The target is the DNA-binding protein HU-beta from Desulfovibrionales.

Target sequence: MCALAKIITTPREEDVTVTKAELVERIAEKANLTKANAERSLNAFLESVQDVLVAEGKLTLTGFGTFVVEERKERLGRNPQSGDPIIIPETKVVKFRPGKLLKEAVK

Starting binder, a 71-residue minibinder: MSEEEALRLIEAAGERYVATLLEIARNNPGTEEGRRRREAATIAFLYRVMNIIDESLASRGLPPPEHYPFF

Predicted structure:
């Protein structure tokens, strides 16, 4: 039932799991690739995305969007309740900015 | 769901995805578990984006798109 229900009537919630094989098939179709080449490309992307974000702090996929990691250095702040100075530790701030094609897809 | 709300949800999903990738890099660099977690996170992120698009269009009486803007 689950596989057929996924094909015929797909739930819209977290109960639905998109398999890697289904994602590979969609990539192959969109990119006009064989499924084998699409899988190889997906695997390379998965390895590269983490490496690029860790090393560069930014990855732009034209049309889709931009992944951003901004590093905030340790700095002085204020306790909003007491007003006392406090030390704000080093943090990373993450952002994603949708690109043009993604914005058009929700119009 | 309005266009503005859909974009806000997509932004939040992308932020969560980036945060997850950073956590994996910190906790499971170069391991098979890390690879599986990156794969699952990427699939979940892309699926979340598709659902948001579908819900936004459905709220305006439109069918799901033929093509999603994936890389």
């Amino acid at each position: 039932m689950c596989a057929l229900a996924k094909i015929i009537t797909t739930p819209r919630e977290e109960d639905v799991t998109v398999t890697k094989a289904e994602l590979v098939e969609r990539i192959a179709e969109k990119a006009n690739l064989t499924k084998a080449n699409a899988e190889r490309s997906l695997n390379a992307f998965l390895e590269s995305v983490q490496d690029v974000l860790v090393a560069e702090g930014k990855l732009t996929l034209t049309g889709f969007g931009t992944f951003v990691v901004e590093e905030r250095k340790e700095r002085l702040g204020r306790n909003p309740q007491s007003g006392d100075p406090i030390i704000i530790p080093e943090t990373k701030v993450v952002k994603f900015r949708p690109g043009k094609l993604l914005k058009e897809a929700v119009k | 769901m309005s266009e503005e709300e859909a974009l806000r949800l997509i932004e939040a999903a992308g932020e969560r995805y980036v945060a997850t990738l950073l956590e994996i890099a910190r906790n499971n660099p170069g391991t098979e578990e890390g690879r599986r977690r990156r794969e699952a996170a990427t699939i979940a992120f892309l699926y979340r984006v598709m659902n948001i698009i579908d819900e936004s269009l459905a709220s305006r009486g439109l069918p799901p798109p033929e093509h999603y803007p994936f890389f």

The verdicts on binding below rest on how interfaces scored in predicted structures; neither the structures nor the outcomes were measured.

## E11→D

E11 sits in the binder's first helix, where its side chain rested against the target's P98, a strand residue. The replacement keeps the negative charge but shortens the side chain by one carbon.

With E11→D applied, binding to the target is presumably much reduced, so the starting design remained the parent. The model no longer placed D11 reliably against the target, and the contact with P98 could not be counted on. Since charge was conserved, the likely culprit is length: aspartate may be too short to cover P98 from this position.

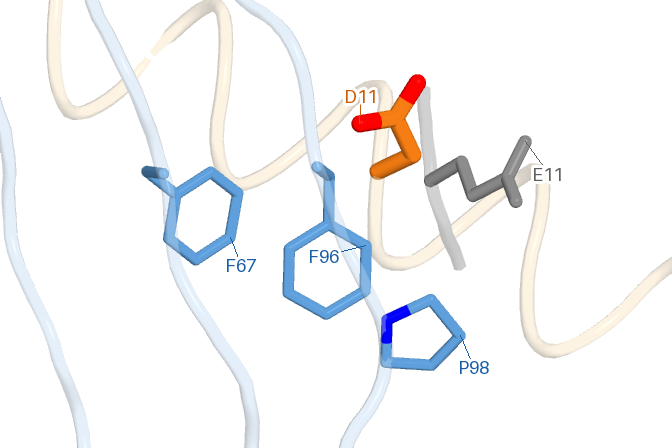
Close-up of E11→D, with the old side chain in gray, the new one in orange and the target's F67, F96 and P98 in blue. Throughout, dashed lines are the polar contacts of just the one model drawn; only those that persist from model to model count as bonds in the text.

## V18→A

V18, further along helix 1, sat among the target's L53, F67 and V94, a greasy patch shared between a helix and two strands. Alanine is also nonpolar but smaller.

The V18→A variant shows essentially unchanged binding by prediction, and the parent was kept. A18 still touched F67 but no longer reached L53 or V94. Elsewhere, the backbone of the binder's L21 gained a hydrogen bond to the target's Q50. The retained nonpolar contact probably helped the smaller side chain to be tolerated.

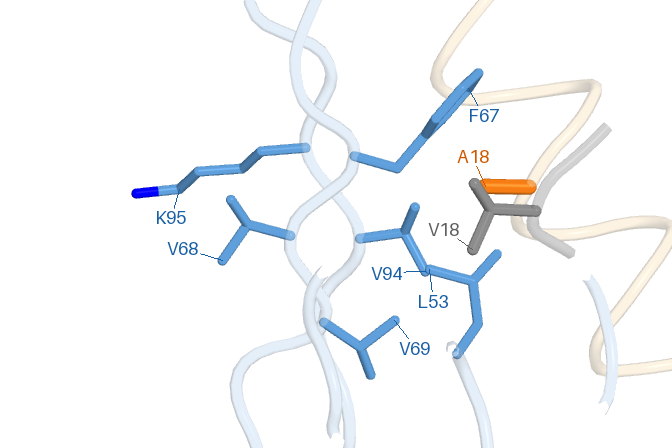
Close-up of V18→A, with the target's L53, F67, V68, V69, V94 and K95.

## F70→R

F70 lies in the loop at the binder's C-terminal end and pressed against the target's F64, one aromatic ring against another. Arginine swaps that ring for a long, positively charged chain.

Shown here is this binder carrying F70→R, which is predicted to match the running best in binding the target. The parent therefore stood. R70 lost F64 and came close to the target's R26, a pairing of like charges that should be mildly unfavorable. Helix 2 shifted its contacts as well: R38 met the target's E47, Y47 hydrogen-bonded to T19, and I43 moved from V18 to V16, while E39 let go of L46. Those gains may have offset the loss at the loop.

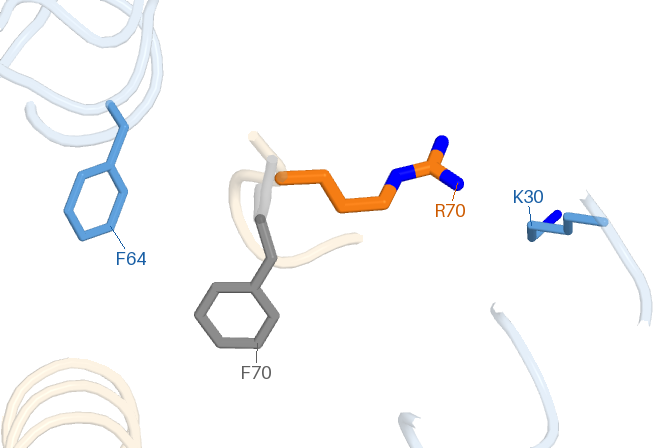
Close-up of F70→R, with the target's K30 and F64.

## E15→G

E15, in helix 1, lay along the target's V94 and K95. Glycine removes the side chain altogether, and with it a negative charge near a lysine.

With E15→G applied, binding to the target is presumably maintained at about the same level, and the parent did not change. G15 only grazed V94 and F96, and the binder's M50 lost its contact with the target's R26. Glycine usually weakens a helix, so a penalty would have been unsurprising. That none was predicted suggests the E15 side chain contributed little here.

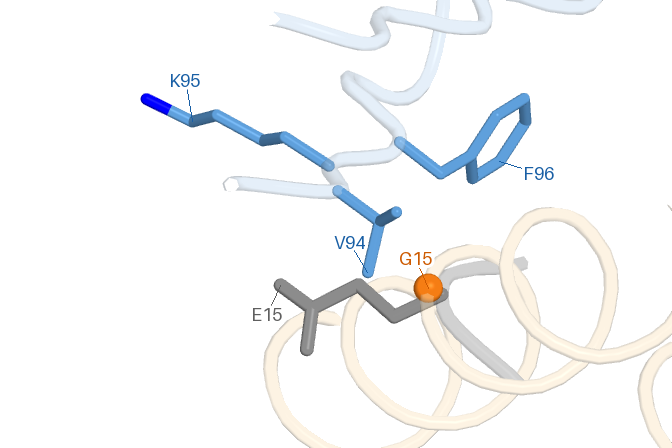
Close-up of E15→G, with the target's V94, K95 and F96.

## D54→N

D54 is in helix 2, at the margin of the interface, with no more than a glancing approach to the target's R12. Asparagine is nearly the same size but carries no charge.

The D54→N variant shows better binding by prediction, and it became the new parent. N54 itself made no lasting contact with the target. Away from the site, the binder's R38 gained the target's E47 and a hydrogen bond to Q50, while I10 lost L102, E39 lost L46 and I43 lost V18. This mixed exchange does not explain the improvement, and neither does giving up a negative charge near an arginine.

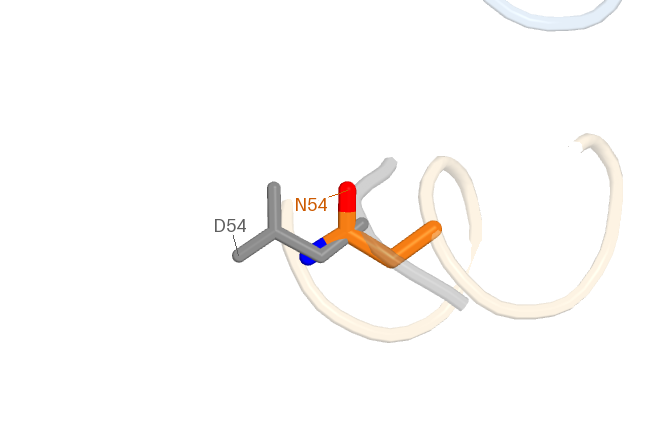
Close-up of D54→N, where no target residue is close enough to be drawn.

## A25→G

A25, near the end of helix 1, touched the target's Q50. The replacement strips away just one methyl group.

Shown here is this binder carrying A25→G, which by prediction falls far below the running best in binding the target. The parent, with N54, was retained. G25 kept only a faint contact with Q50, and R38 lost the target's E47, although E39 regained L46 and L57 reached V106. So large a drop is more than the lost methyl contact accounts for; glycine's tendency to loosen a helix may have contributed.

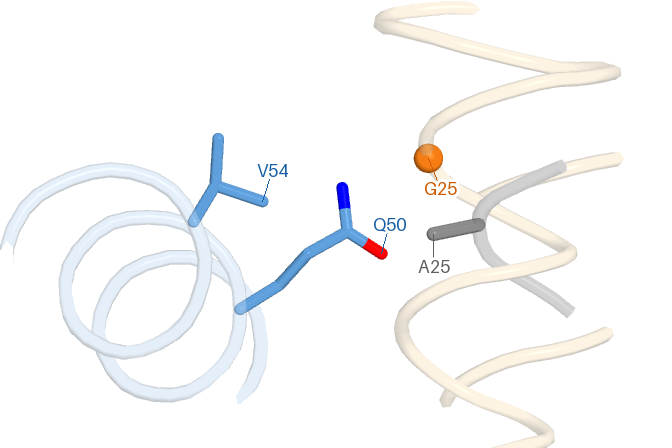
Close-up of A25→G, with the target's Q50 and V54.

## E11→R/Y17→F/Y47→M/F71→I

This mutant combined four replacements. In helix 1, E11 rested on the target's P98 and Y17 on F67. In helix 2, Y47 touched T19 and hydrogen-bonded to it. F71, at the C-terminal end, lay against L23.

With E11→R/Y17→F/Y47→M/F71→I applied, binding to the target is presumably enhanced, and all four replacements were carried into the new parent. R11 still covered P98, and F17 still met F67 without the tyrosine's hydroxyl. M47 gave up the hydrogen bond and settled against T17 and V18. I71 touched R26, and its backbone hydrogen-bonded to K30. The binder's I10 also gained P98, and M50 gained V16 and V18. More nonpolar contact around the target's V16 to V18 stretch may have helped, but the four effects cannot be separated.

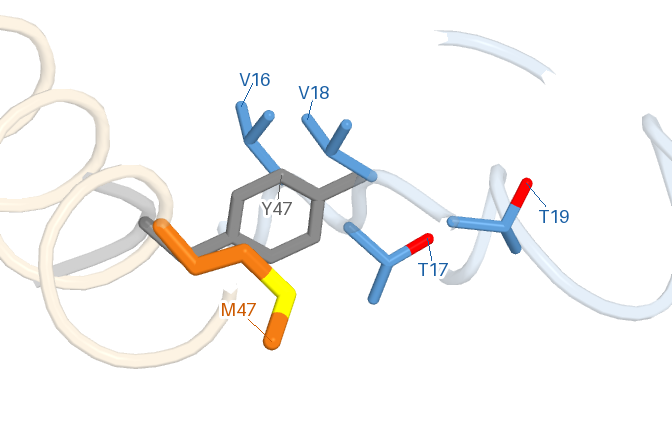
Close-up of Y47→M, with the target's V16, T17, V18 and T19.

## A6→L

A6, near the start of helix 1, touched the target's V106. Leucine offers the same nonpolar character in a much bulkier side chain.

The A6→L variant shows far poorer binding by prediction, so the parent stayed as it was. L6 still met V106, and I10 and I53 both gained L102, while I71 gained L23. Against that, the side chain of N51 lost its hydrogen bond to the backbone of the target's V16. Contacts were mostly gained, so they do not account for the result; a plausible reading is that leucine is too large for a closely fitted spot.

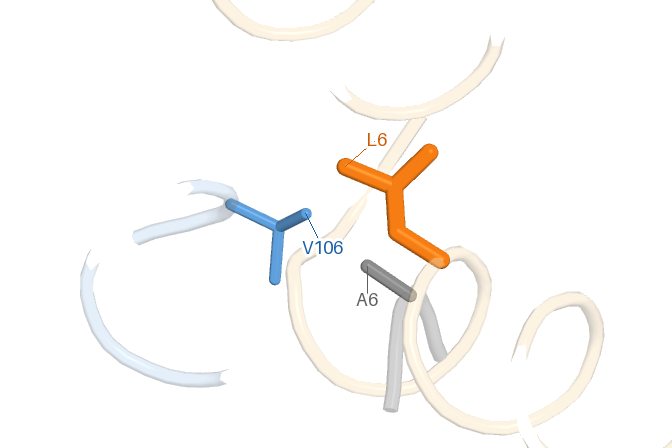
Close-up of A6→L, with the target's V106.

## L7→A/L22→F/E39→D/V49→I

Here L7, in helix 1, covered the target's P98, K103 and V106, and L22 touched V69. In helix 2, E39 formed a salt bridge with K20 while lying close to the target's own E39, and V49 just brushed L102.

Shown here is this binder carrying L7→A/L22→F/E39→D/V49→I, which is predicted to underperform the running best in binding the target by a wide margin. The parent was unchanged. A7 made no stable contact, whereas F22 spread over L53, V54 and V69. D39 kept the salt bridge and added L46, and I49 did no more than V49 had. Losing the nonpolar cover from L7 is a reasonable suspect, but no mutant isolated it.

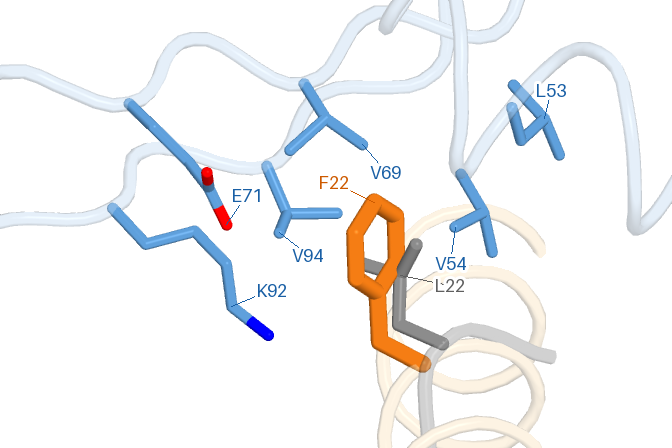
Close-up of L22→F, with the target's L53, V54, V69, E71, K92 and V94.

## A6→S/R38→V/I43→V/L46→A

A6 touched the target's V106. The other three sites are in helix 2: R38 lay against L46, E47 and Q50 and hydrogen-bonded to Q50, I43 touched V18, and L46 skimmed L23.

With A6→S/R38→V/I43→V/L46→A applied, binding to the target is presumably much reduced, and the parent held. None of the four new side chains had a dependable position in the model, so no new contacts can be read from it. R38→V removes both a charge near E47 and a hydrogen-bonding group, which may have hurt, but the share of each replacement is unknown.

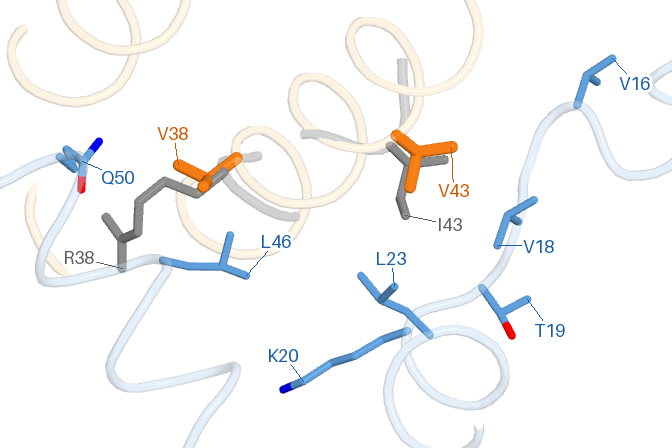
Close-up of R38→V and I43→V, with the target's V16, V18, T19, K20, L23, L46 and Q50.

## T42→L

T42, in helix 2, touched the target's L46, setting a partly polar side chain against a nonpolar one. Leucine is larger and fully nonpolar.

The T42→L variant shows better binding by prediction, and it became the parent. The binder's L42 kept its contact with the target's L46, and L21 in helix 1 gained V49. The likely reason is a better match of character, leucine against leucine.

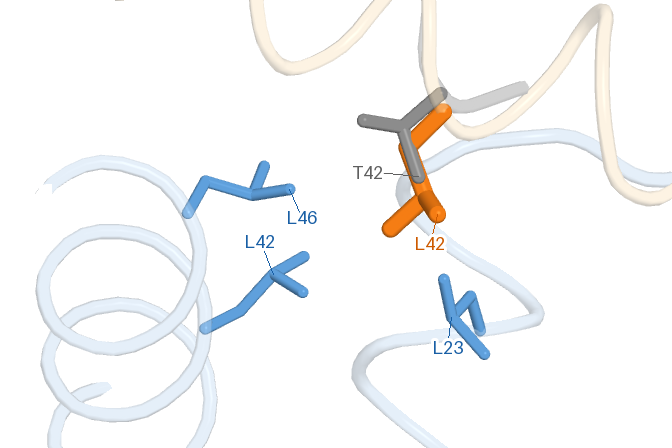
Close-up of T42→L, with the target's L23, L42 and L46.

## G14→E

G14, in helix 1, passed close to the target's F96 with no side chain of its own. Glutamate brings both bulk and a negative charge.

Shown here is this binder carrying G14→E, which is predicted to fall well short of the running best in binding the target. The parent, now with L42, was kept. E14 could not be placed with any certainty, so its contacts are unknown. A large charged group beside an aromatic ring, where there had been only glycine, probably fits poorly.

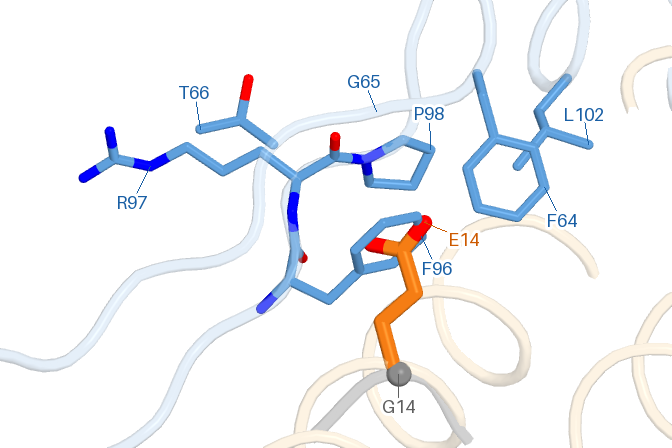
Close-up of G14→E, with the variant laid onto the earlier design's pose and the target's F64, G65, T66, F96, R97, P98 and L102.

## R11→E/G14→A/R35→Q/M50→L

This mutant returned position 11 to glutamate and changed three other sites. R11 covered the target's P98, and G14 skimmed F96. In helix 2, R35 touched N43 with the like-charged K20 nearby, and M50 lay against V16 and V18.

With R11→E/G14→A/R35→Q/M50→L applied, binding to the target is presumably reduced, and the parent remained in place. E11 still reached P98, A14 met F67 and F96, and Q35 kept N43 without the charge clash. L50 held V16 but lost V18. Nearby, F17 lost F67 and F45 lost F96. Those lost aromatic contacts may matter, though the contacts cannot say which replacement was responsible.

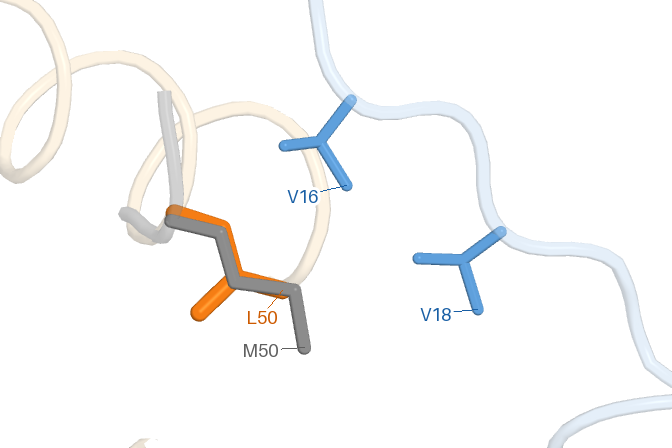
Close-up of M50→L, with the target's V16 and V18.

## E3→D/F17→Q/A19→G/L21→A

All four sites are in helix 1. E3 touched the target's K107, F17 met F67, A19 just reached V94, and L21 lay against V49.

The E3→D/F17→Q/A19→G/L21→A variant shows far poorer binding by prediction, so the parent was not replaced. No new side chain had a trustworthy placement. F17→Q puts a polar group where a ring had faced F67, a probable handicap, but the other three changes came with it.

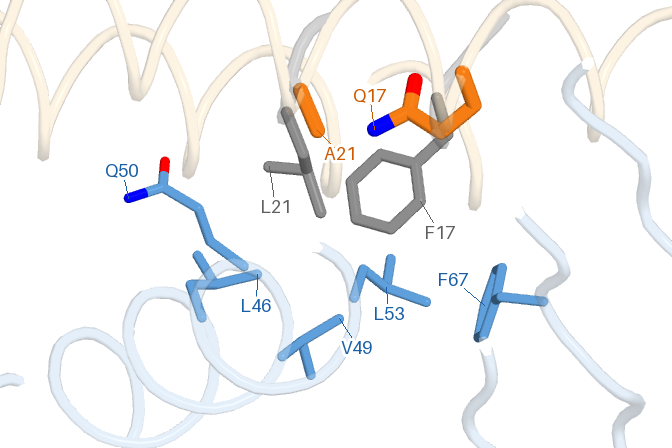
Close-up of F17→Q and L21→A, with the variant laid onto the earlier design's pose and the target's L46, V49, Q50, L53 and F67.

## A6→D

Position 6 was changed again, this time alone and to a small, negatively charged residue. A6 still touched the target's V106.

Shown here is this binder carrying A6→D, which is predicted to match the running best in binding the target. The parent was kept. D6 stayed in contact with V106, but the side chains of S56 and R60 lost their hydrogen bonds to that residue's backbone. The contacts do not show what made up for this; aspartate's modest size, compared with leucine's, may be why it was tolerated.

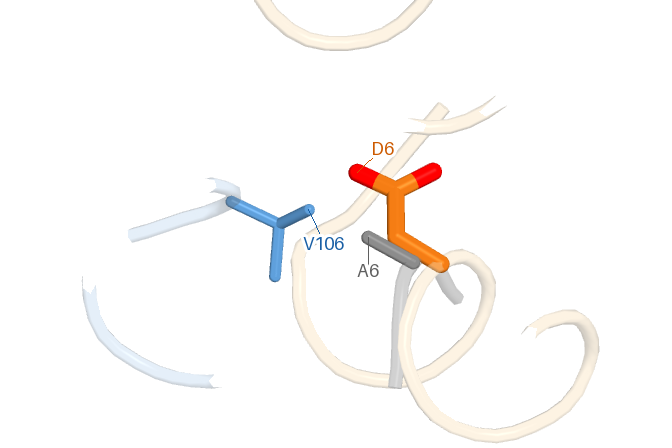
Close-up of A6→D, with the target's V106.

## F17→I/A25→I/M47→W/F70→I

F17 met the target's F67, and A25 touched Q50. M47 lay against T17 and V18, and F70 covered F64 and L102.

With F17→I/A25→I/M47→W/F70→I applied, binding to the target is presumably much reduced, leaving the parent in place. The model gave no reliable position for any of the four. Two aromatic rings were lost and two side chains grew, so a poorer fit is plausible, but the damage cannot be assigned to one site.

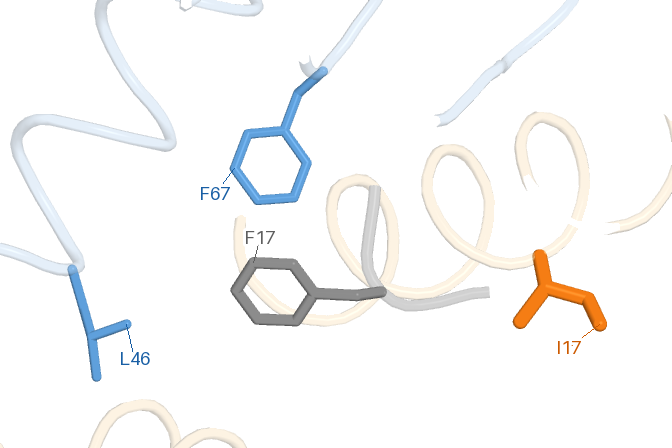
Close-up of F17→I, with the variant laid onto the earlier design's pose and the target's L46 and F67.

## The final design

The best design overall was the T42→L mutant, which also carries D54→N, E11→R, Y17→F, Y47→M and F71→I. It is predicted to bind far better than the starting design.

Final binder: MSEEEALRLIRAAGERFVATLLEIARNNPGTEEGRRRREAALIAFLMRVMNIINESLASRGLPPPEHYPFI

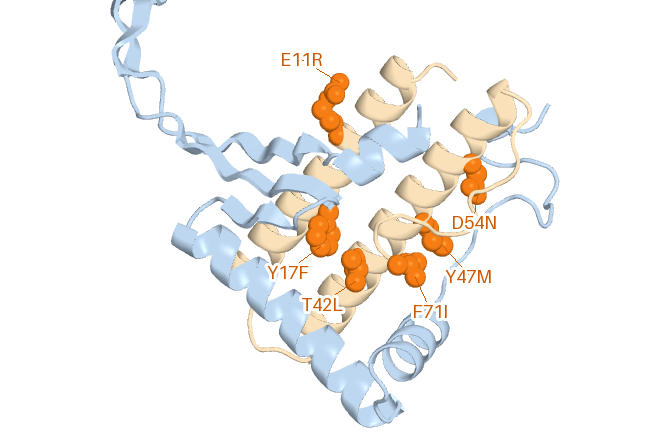
The whole final complex, with the target in pale blue, the binder in pale orange and the side chains that differ from the start as orange spheres.

## What this target wants from a binder

The predictions favor a mostly nonpolar interface spread over both helices and the C-terminal loop. In helix 1, L7, I10, F17, V18, L21 and L22 cover the target's strand residues F67, V69, V94, F96 and P98, along with nearby helix residues. Position 17 appears to suit an aromatic ring, though it was only ever changed in company. V18 has some slack, since alanine was tolerated. In helix 2, leucine at 42 is the clearest nonpolar gain, and F45, M47 and M50 extend the cover to the target's aromatic strands and its V16 to V18 loop.

Position 11 seems to need length more than a particular charge: arginine and glutamate both reached P98, while aspartate was predicted to fail. Small residues are favored where the helix runs close to the target. Position 6 accepted aspartate but not leucine, 14 did not accept glutamate, and 25 did best as alanine.

Polar groups look most useful at the rim, where E39 pairs with K20, R38 meets E47 and Q50, and N51, S56 and R60 hydrogen-bond to the target's backbone. The bonds from S56 and R60 may be dispensable, because A6→D lost them at no predicted cost. In the loop, F70 covers F64 and L102, yet arginine was tolerated there in the starting design, so an aromatic ring is not clearly required.

The predictions advise against bulk or charge at tight helix positions, glycine at 25, and changing several contact residues at once.